Client: My target is a DUF1508 domain-containing protein from Actinomycetota. The site spans several strands, nearby loops and the C-terminal stretch.

The target sequence: MSGPRFVLVSGVLASGARRTSWPDRSGLAGEPGSGGRWVAWRLLGRNNHELGRSAVVFPTAEHVVDDVTSVRAGADDLTVAVLADGLQAEWRWRLLLDGRVVAVSSRSYLRQRECHYSASMFRQALPASTVPVVVTGPAELPR

The starting design, a 70-residue minibinder: QLEVDYTAEELERFLELLKKLKKENPDDNDLASQYAIVAFDIEGDMTWDQLIELTKRAIEQARKEEAEEQ

Backbone model:
């Protein structure tokens, strides 16, 4: 079993038959690359469940690796914000580094305690985490 | 719940990659799980065989949708 690790995900911001759902959920904080191409990260735990994800998208894998490096380096300085998600009494968390949101929960939680626990699991995974090898998705394979 | 946002051709090439990766890394199902997240936004443990089967189903769905578009 691999330990906690960052996985890079990517897509293209375009109207059409093909796109991923990531930017639609998080908005477009940050700058996509040429042609609307975006890259982002997700942190996986030991059971391959997602612990959390980047708060923004980036134009290149190099930007994502730099962001991961900064988040890991600042792990002791992260602060947690747990917020109600609309009128449904569901909860989401955000992690802030130097006043900027750097990571967000992957889903909402029905109970506030579950949300806090999820954030703590993300934070506890950071010291053992590794910077990932880029994994190529279907739209990125050469013809 | 399977969202297919790729062409059948893209998914067919992805399937060939997965078969190659399975041959080269038969016991590395953590790598298979990473590809499942990247391609299908599916988290959790996944074996190479489960991912290959899922990709075959995605190809069938993509071909059906492409035929209906014309």
């Amino acid at each position: 079993m691999s330990g906690p690790r960052f996985v890079l995900v990517s897509g293209v911001l375009a109207s059409g038959a093909r796109r991923t759902s990531w930017p639609d959920r998080s908005g477009l904080a940050g700058e996509p690359g040429s042609g609307g191409r975006w890259v982002a990260w997700r942190l996986l735990g030991r059971n391959n469940h997602e612990l959390g994800r980047s708060a923004v998208v980036f134009p290149t894998a190099e930007h994502v690796v730099d962001d991961v490096t900064s988040v890991r380096a600042g792990a002791d300085d992260l602060t947690v914000a747990v917020l109600a998600d609309g009128l449904q009494a569901e909860w989401r968390w955000r992690l802030l580094l130097d006043g900027r949101v750097v990571a967000v929960s992957s889903r909402s939680y029905l109970r506030q305690r579950e949300c806090h626990y999820s954030a703590s699991m993300f934070r506890q995974a950071l010291p053992a985490s590794t910077v990932p090898v880029v994994v190529t998705g279907p739209a990125e394979l050469p013809r | 719940q399977l969202e297919v946002d790729y062409t059948a051709e893209e998914l067919e090439r992805f399937l060939e990659l997965l078969k190659k990766l399975k041959k080269e890394n038969p016991d590395d199902n953590d790598l298979a799980s990473q590809y499942a997240i990247v391609a299908f936004d599916i988290e959790g443990d996944m074996t190479w065989d489960q991912l290959i089967e899922l990709t075959k189903r995605a190809i069938e769905q993509a071909r059906k949708e492409e035929a209906e578009e014309q």

How do they fit together?

Consultant: The binder's first helix lies against target P138 to R143, its second crosses the strands, and the following loop meets target N48 to E50. All structures and outcomes here come from computation, not from measurement.

Client: What does the binder change R13K do?

Consultant: It is predicted to be harmless but no gain, so the starting design remains the running best. Lysine loses arginine's hydrogen bond from the first helix to the backbone of target P142, and still holds a positive charge near target R143. That bond seems dispensable.

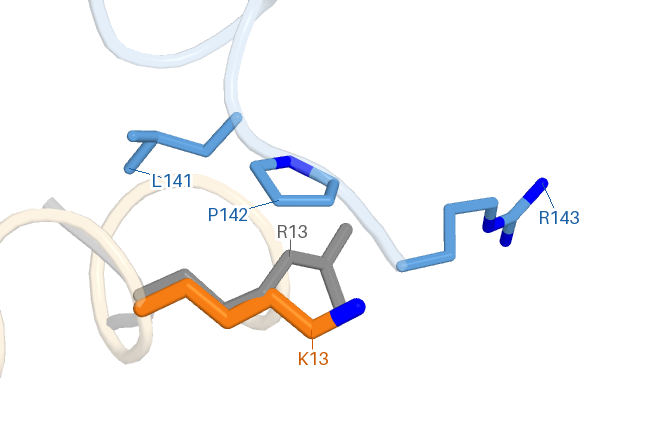
R13K beside target L141, P142 and R143, with the old side chain gray, the new one orange and target residues blue. Here and below, any dashes link polar atoms that lie close in one sampled model; the text counts only contacts that most of the models share.

Client: And L17Y+V38N+E43D?

Consultant: This variant comes out far ahead in the prediction and becomes the running best. On the second helix, N38 keeps valine's contact with target V135, adds target V9 and hydrogen-bonds to the backbone of target S10. In the loop, D43 retains glutamate's contacts and adds a hydrogen bond to target H49, while Y17 rests on target L141 as leucine does. The new polar bonds may explain the gain, but no single change can be credited.

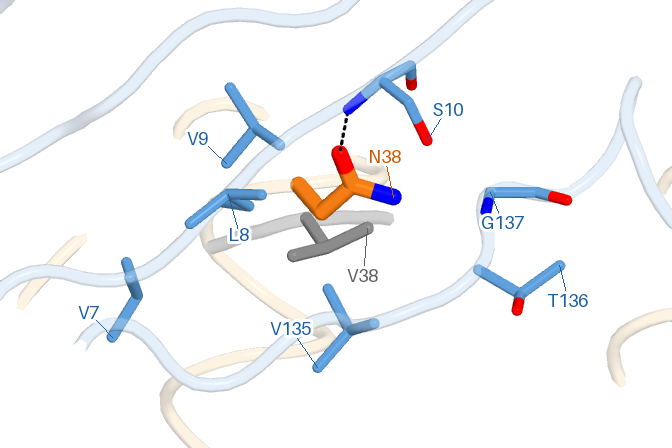
V38N near target V9, S10 and V135.

Client: What about adding V4F+Y6F+I37A?

Consultant: It underperforms badly in silico. F4 loses valine's backbone hydrogen bond to target R18, while F6 keeps tyrosine's contacts with target P138 and A139. Binder I37 touches target R42 and L44, but alanine reaches only R42, so thinner hydrophobic packing may contribute.

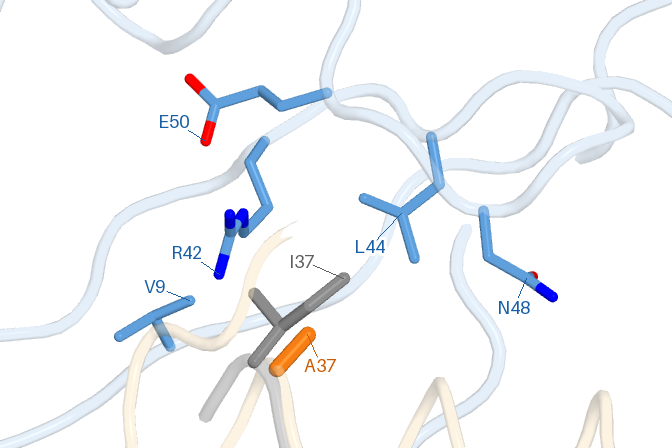
I37A facing target R42 and L44.

Client: How does G44Q fare?

Consultant: The calculation strongly disfavors it. The binder's loop glycine makes a backbone-to-backbone hydrogen bond with target N48, whereas glutamine only grazes that residue. Glycine can adopt backbone angles that other residues resist, and this bond may depend on them.

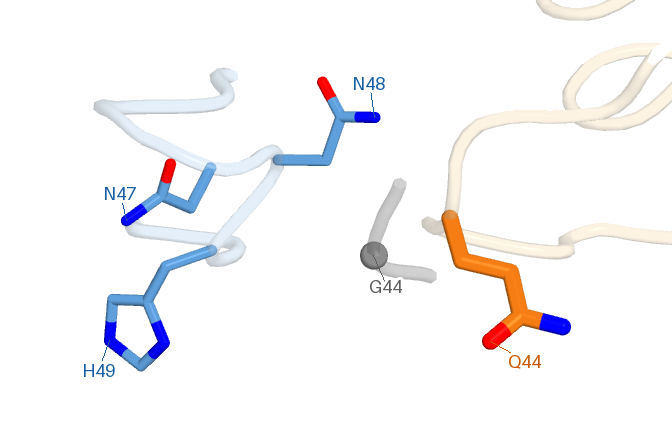
G44Q beside target N47, N48 and H49.

Client: And Y35F+N38S, on the second helix?

Consultant: That is expected to be a weaker binder than the running best. F35 keeps tyrosine's contact with target T136 but loses target V135. Serine seems too short to match asparagine's bond to target S10 or its contacts with target V9 and V135. Either change could be responsible.

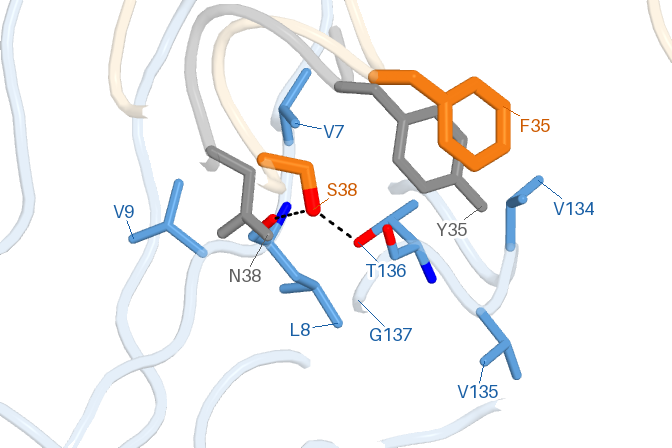
Y35F+N38S near target V9, V135 and T136.

Client: What happens with Q34D+I37V?

Consultant: It outperforms the running best in silico, and both changes are carried forward. Binder Q34 sits among target V7, V133 and V135; aspartate keeps V7 and forms a salt bridge with target R5. V37, though smaller than isoleucine, still reaches target R42 and L44. The charge pair is a plausible cause, though it is not isolated.

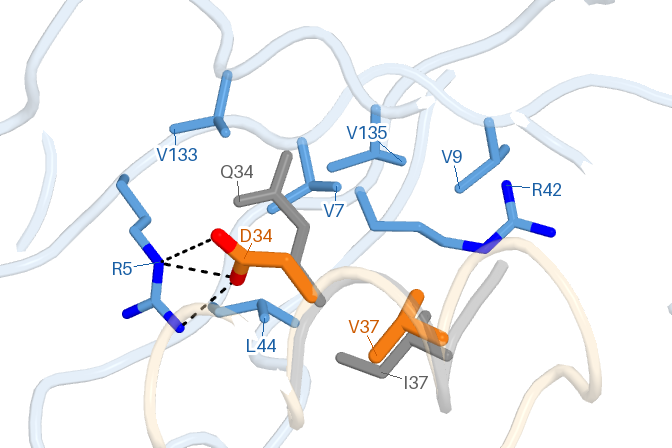
Q34D+I37V with target R5, V7, R42 and L44.

Client: How about E10Y?

Consultant: It is predicted to be harmful. On the first helix, glutamate lies against target P138 and A139, and tyrosine keeps only P138. Binder N38 also loses its bond to target S10, although new contacts appear nearby, so the bulky ring may shift how the binder sits.

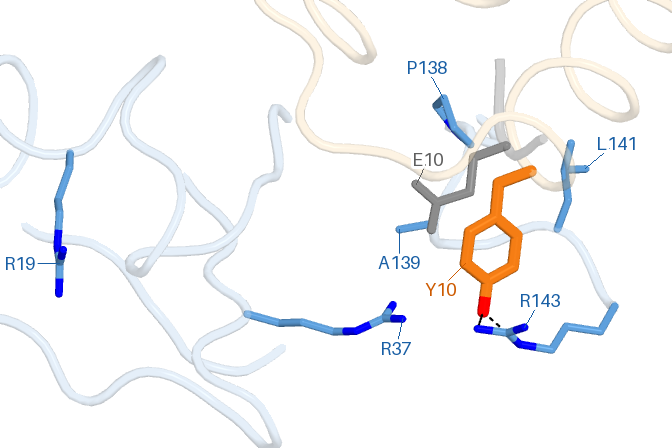
E10Y near target P138 and A139.

Client: And L2Q+N38R+D45L?

Consultant: This one falls far behind in the prediction. No reliable placement on the target emerges, so there are no new contacts to read. In the running best, binder L2 has no consistent partner, while N38 and D45 hydrogen-bond to target S10 and N48. Replacing those polar residues is the likelier trouble.

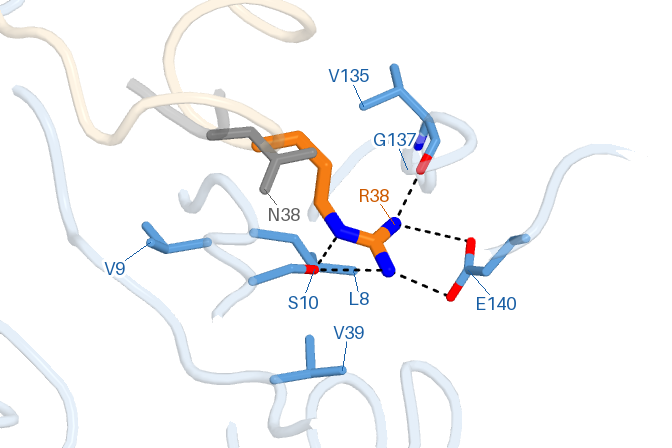
N38R with target V9, S10 and V135.

Client: What does D5E+D34Q+Y35S give?

Consultant: A much weaker binder is expected. E5 loses aspartate's contact with target T20, and Q34 gives up the salt bridge to target R5. Where tyrosine covers target V135 and T136, S35 merely brushes V135. Each change removes something, so the blame cannot be divided.

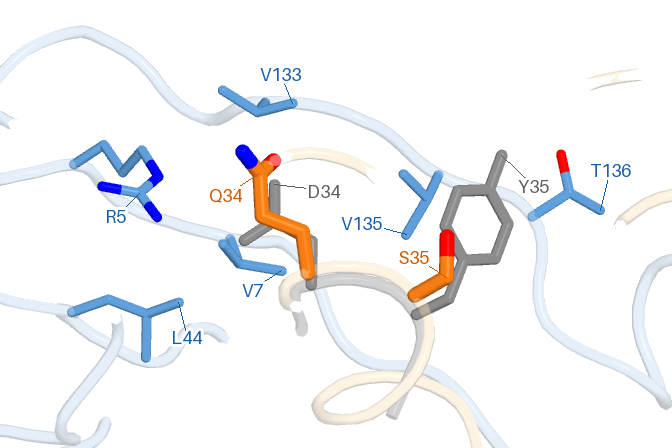
D34Q+Y35S near target R5, V7, V135 and T136.

Client: And Y35H alone?

Consultant: The calculation favors it, making it the running best. Histidine keeps target V135 but releases target T136, which now hydrogen-bonds to binder Y17. Binder R13 and F14 gain contacts with target L141 and G137, respectively. The smaller ring may let the first helix settle closer while still covering target V135, which the phenylalanine and serine variants largely lose.

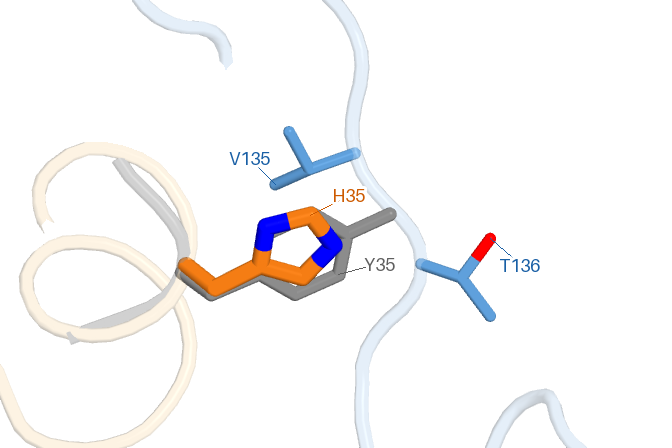
Y35H beside target V135 and T136.

Client: How does Y6F+D43P compare?

Consultant: It underperforms in silico. F6 again preserves the contacts with target P138 and A139. Binder D43 by now has a salt bridge to target R107, a hydrogen bond to the backbone of target E50 and contact with target H49. Proline only leans on E50, which suggests the cost lies in this loop.

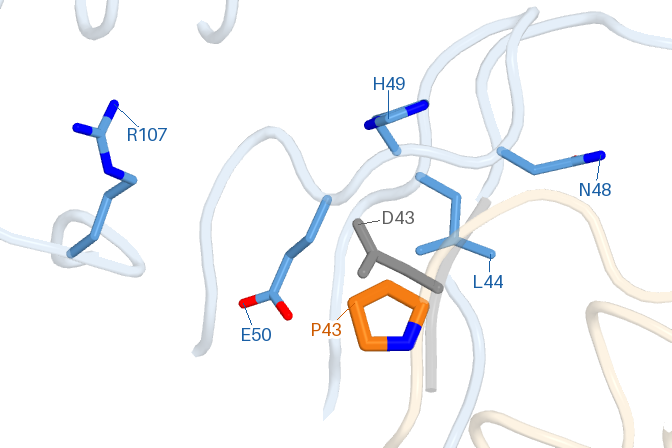
D43P near target H49, E50 and R107.

Client: What about R13N+G44Q?

Consultant: That pair is predicted to be very harmful. Arginine lies along target L141 and R143, which the shorter asparagine hardly reaches. Q44 again loses glycine's backbone bond to target N48. Given its earlier result alone, G44Q could account for much of the drop.

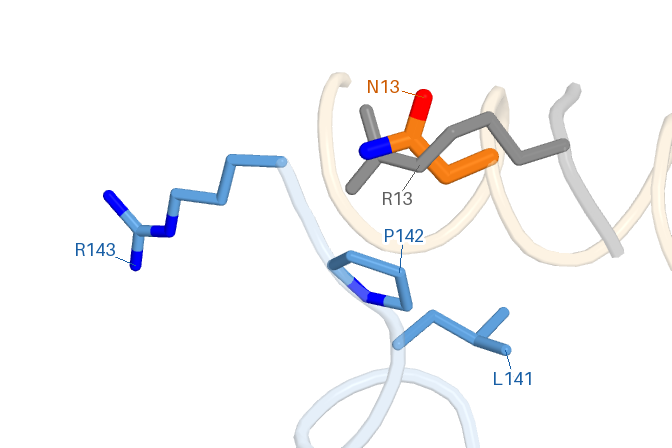
R13N beside target L141, P142 and R143.

Client: And D43P by itself?

Consultant: It comes out behind in the prediction, so proline is costly even without Y6F. Aspartate's bonds to target R107 and E50 disappear, as does the bond from binder N38 to target S10. Proline has neither a charge nor a backbone NH, and its rigidity may also reshape the loop.

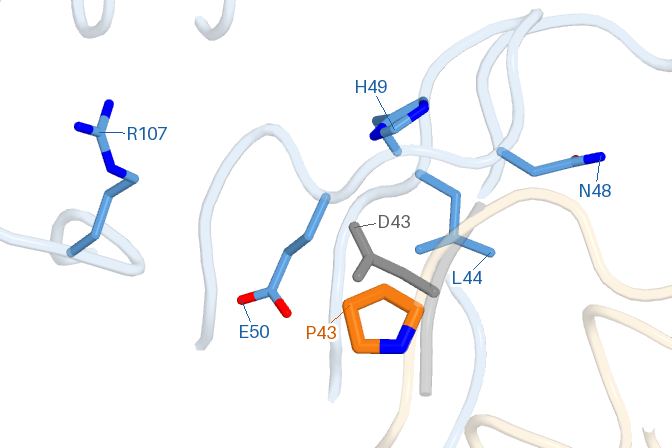
D43P with target N48, H49, E50 and R107.

Client: What comes of E9Q+E10I+A39S?

Consultant: It is heavily disfavored by the calculation, which finds no dependable bound arrangement. In the running best, binder E9 only skims target R143, while E10 and A39 both touch target P138. Disturbing the fit around that proline may matter, but there are no new contacts to confirm it.

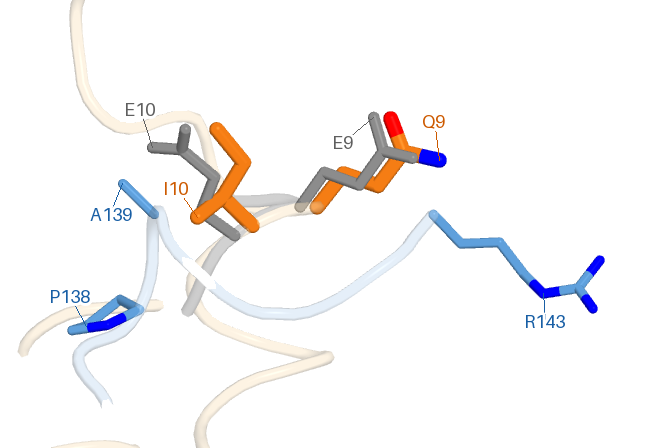
E9Q+E10I laid onto the earlier design's pose, near target P138, A139 and R143.

Client: How about F14M?

Consultant: It underperforms by a wide margin in silico. From the first helix, phenylalanine covers target G137, P138 and L141, while methionine misses G137. Binder L11 also loses target P138, and binder Y17 its bond to target T136. A broad, rigid ring probably supports this patch better than a flexible chain.

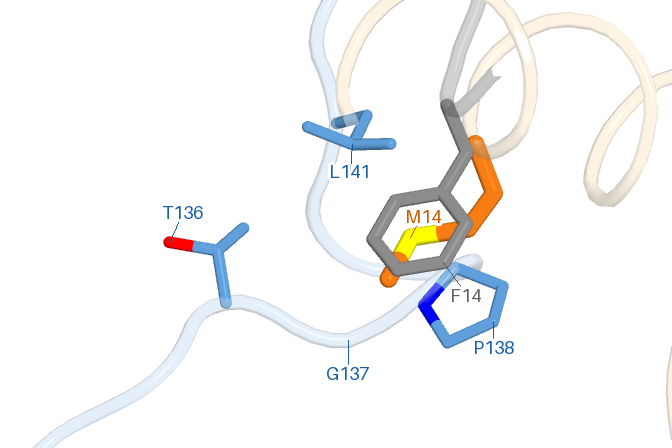
F14M against target G137, P138 and L141.

Client: And G44Y?

Consultant: Expected binding is far weaker. Tyrosine, like glutamine, forfeits the backbone bond to target N48, and binder S33 no longer nestles against that residue. A similar result from such different side chains suggests the loop needs glycine's conformational freedom.

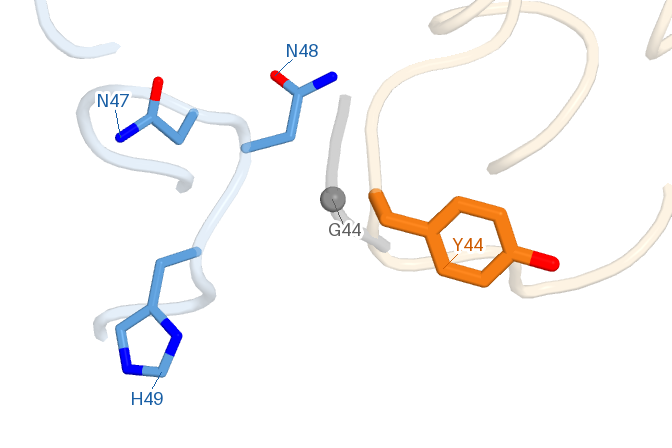
G44Y beside target N47, N48 and H49.

Client: What does D34T+D43S+D45R do?

Consultant: The prediction puts it behind the running best. T34 has a hydrogen bond to target R5 in place of the salt bridge, and S43 loses the bridge to target R107. R45 trades aspartate's bond to target N48 for a backbone bond with target N47. Removing negative charge near these arginines is a likely cost, though the changes are not separated.

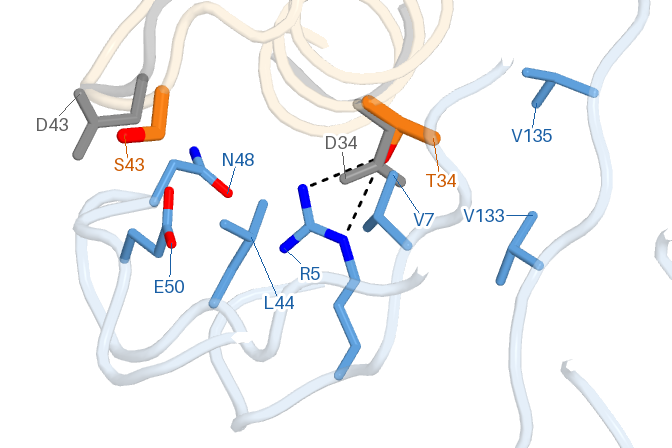
D34T+D43S with target R5, V7, N48 and E50.

Client: Which design is best overall?

Consultant: The one carrying L17Y+Q34D+Y35H+V37 in place of isoleucine, along with V38N+E43D. It comes out far ahead of the start in the prediction, with a confidently modelled interface.

Its sequence: QLEVDYTAEELERFLEYLKKLKKENPDDNDLASDHAVNAFDIDGDMTWDQLIELTKRAIEQARKEEAEEQ

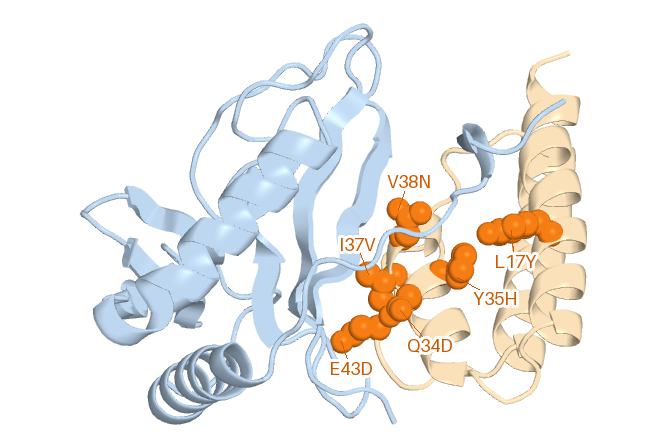
The final complex, with the target pale blue, the binder pale orange and side chains that differ from the start as orange spheres.

Client: So what does this target want from a binder?

Consultant: The predictions favor rings against the target's C-terminal stretch: binder F14 over target G137, P138 and L141, and the compact H35 on target V135. In the binder's loop, they favor G44 for its backbone bond to target N48 and an acidic D43 toward target R107. Single changes support those choices, as well as glutamate over tyrosine at binder position 10.

Combined changes point, less directly, to binder D34 paired with target R5, a branched hydrophobic residue at 37 reaching target L44, N38 bonding to the backbone of target S10, and Y17 bonding to target T136. The predictions argue against bulk at binder position 44, proline at 43, a flexible replacement for F14, and stripping away the acids that face the target's arginines.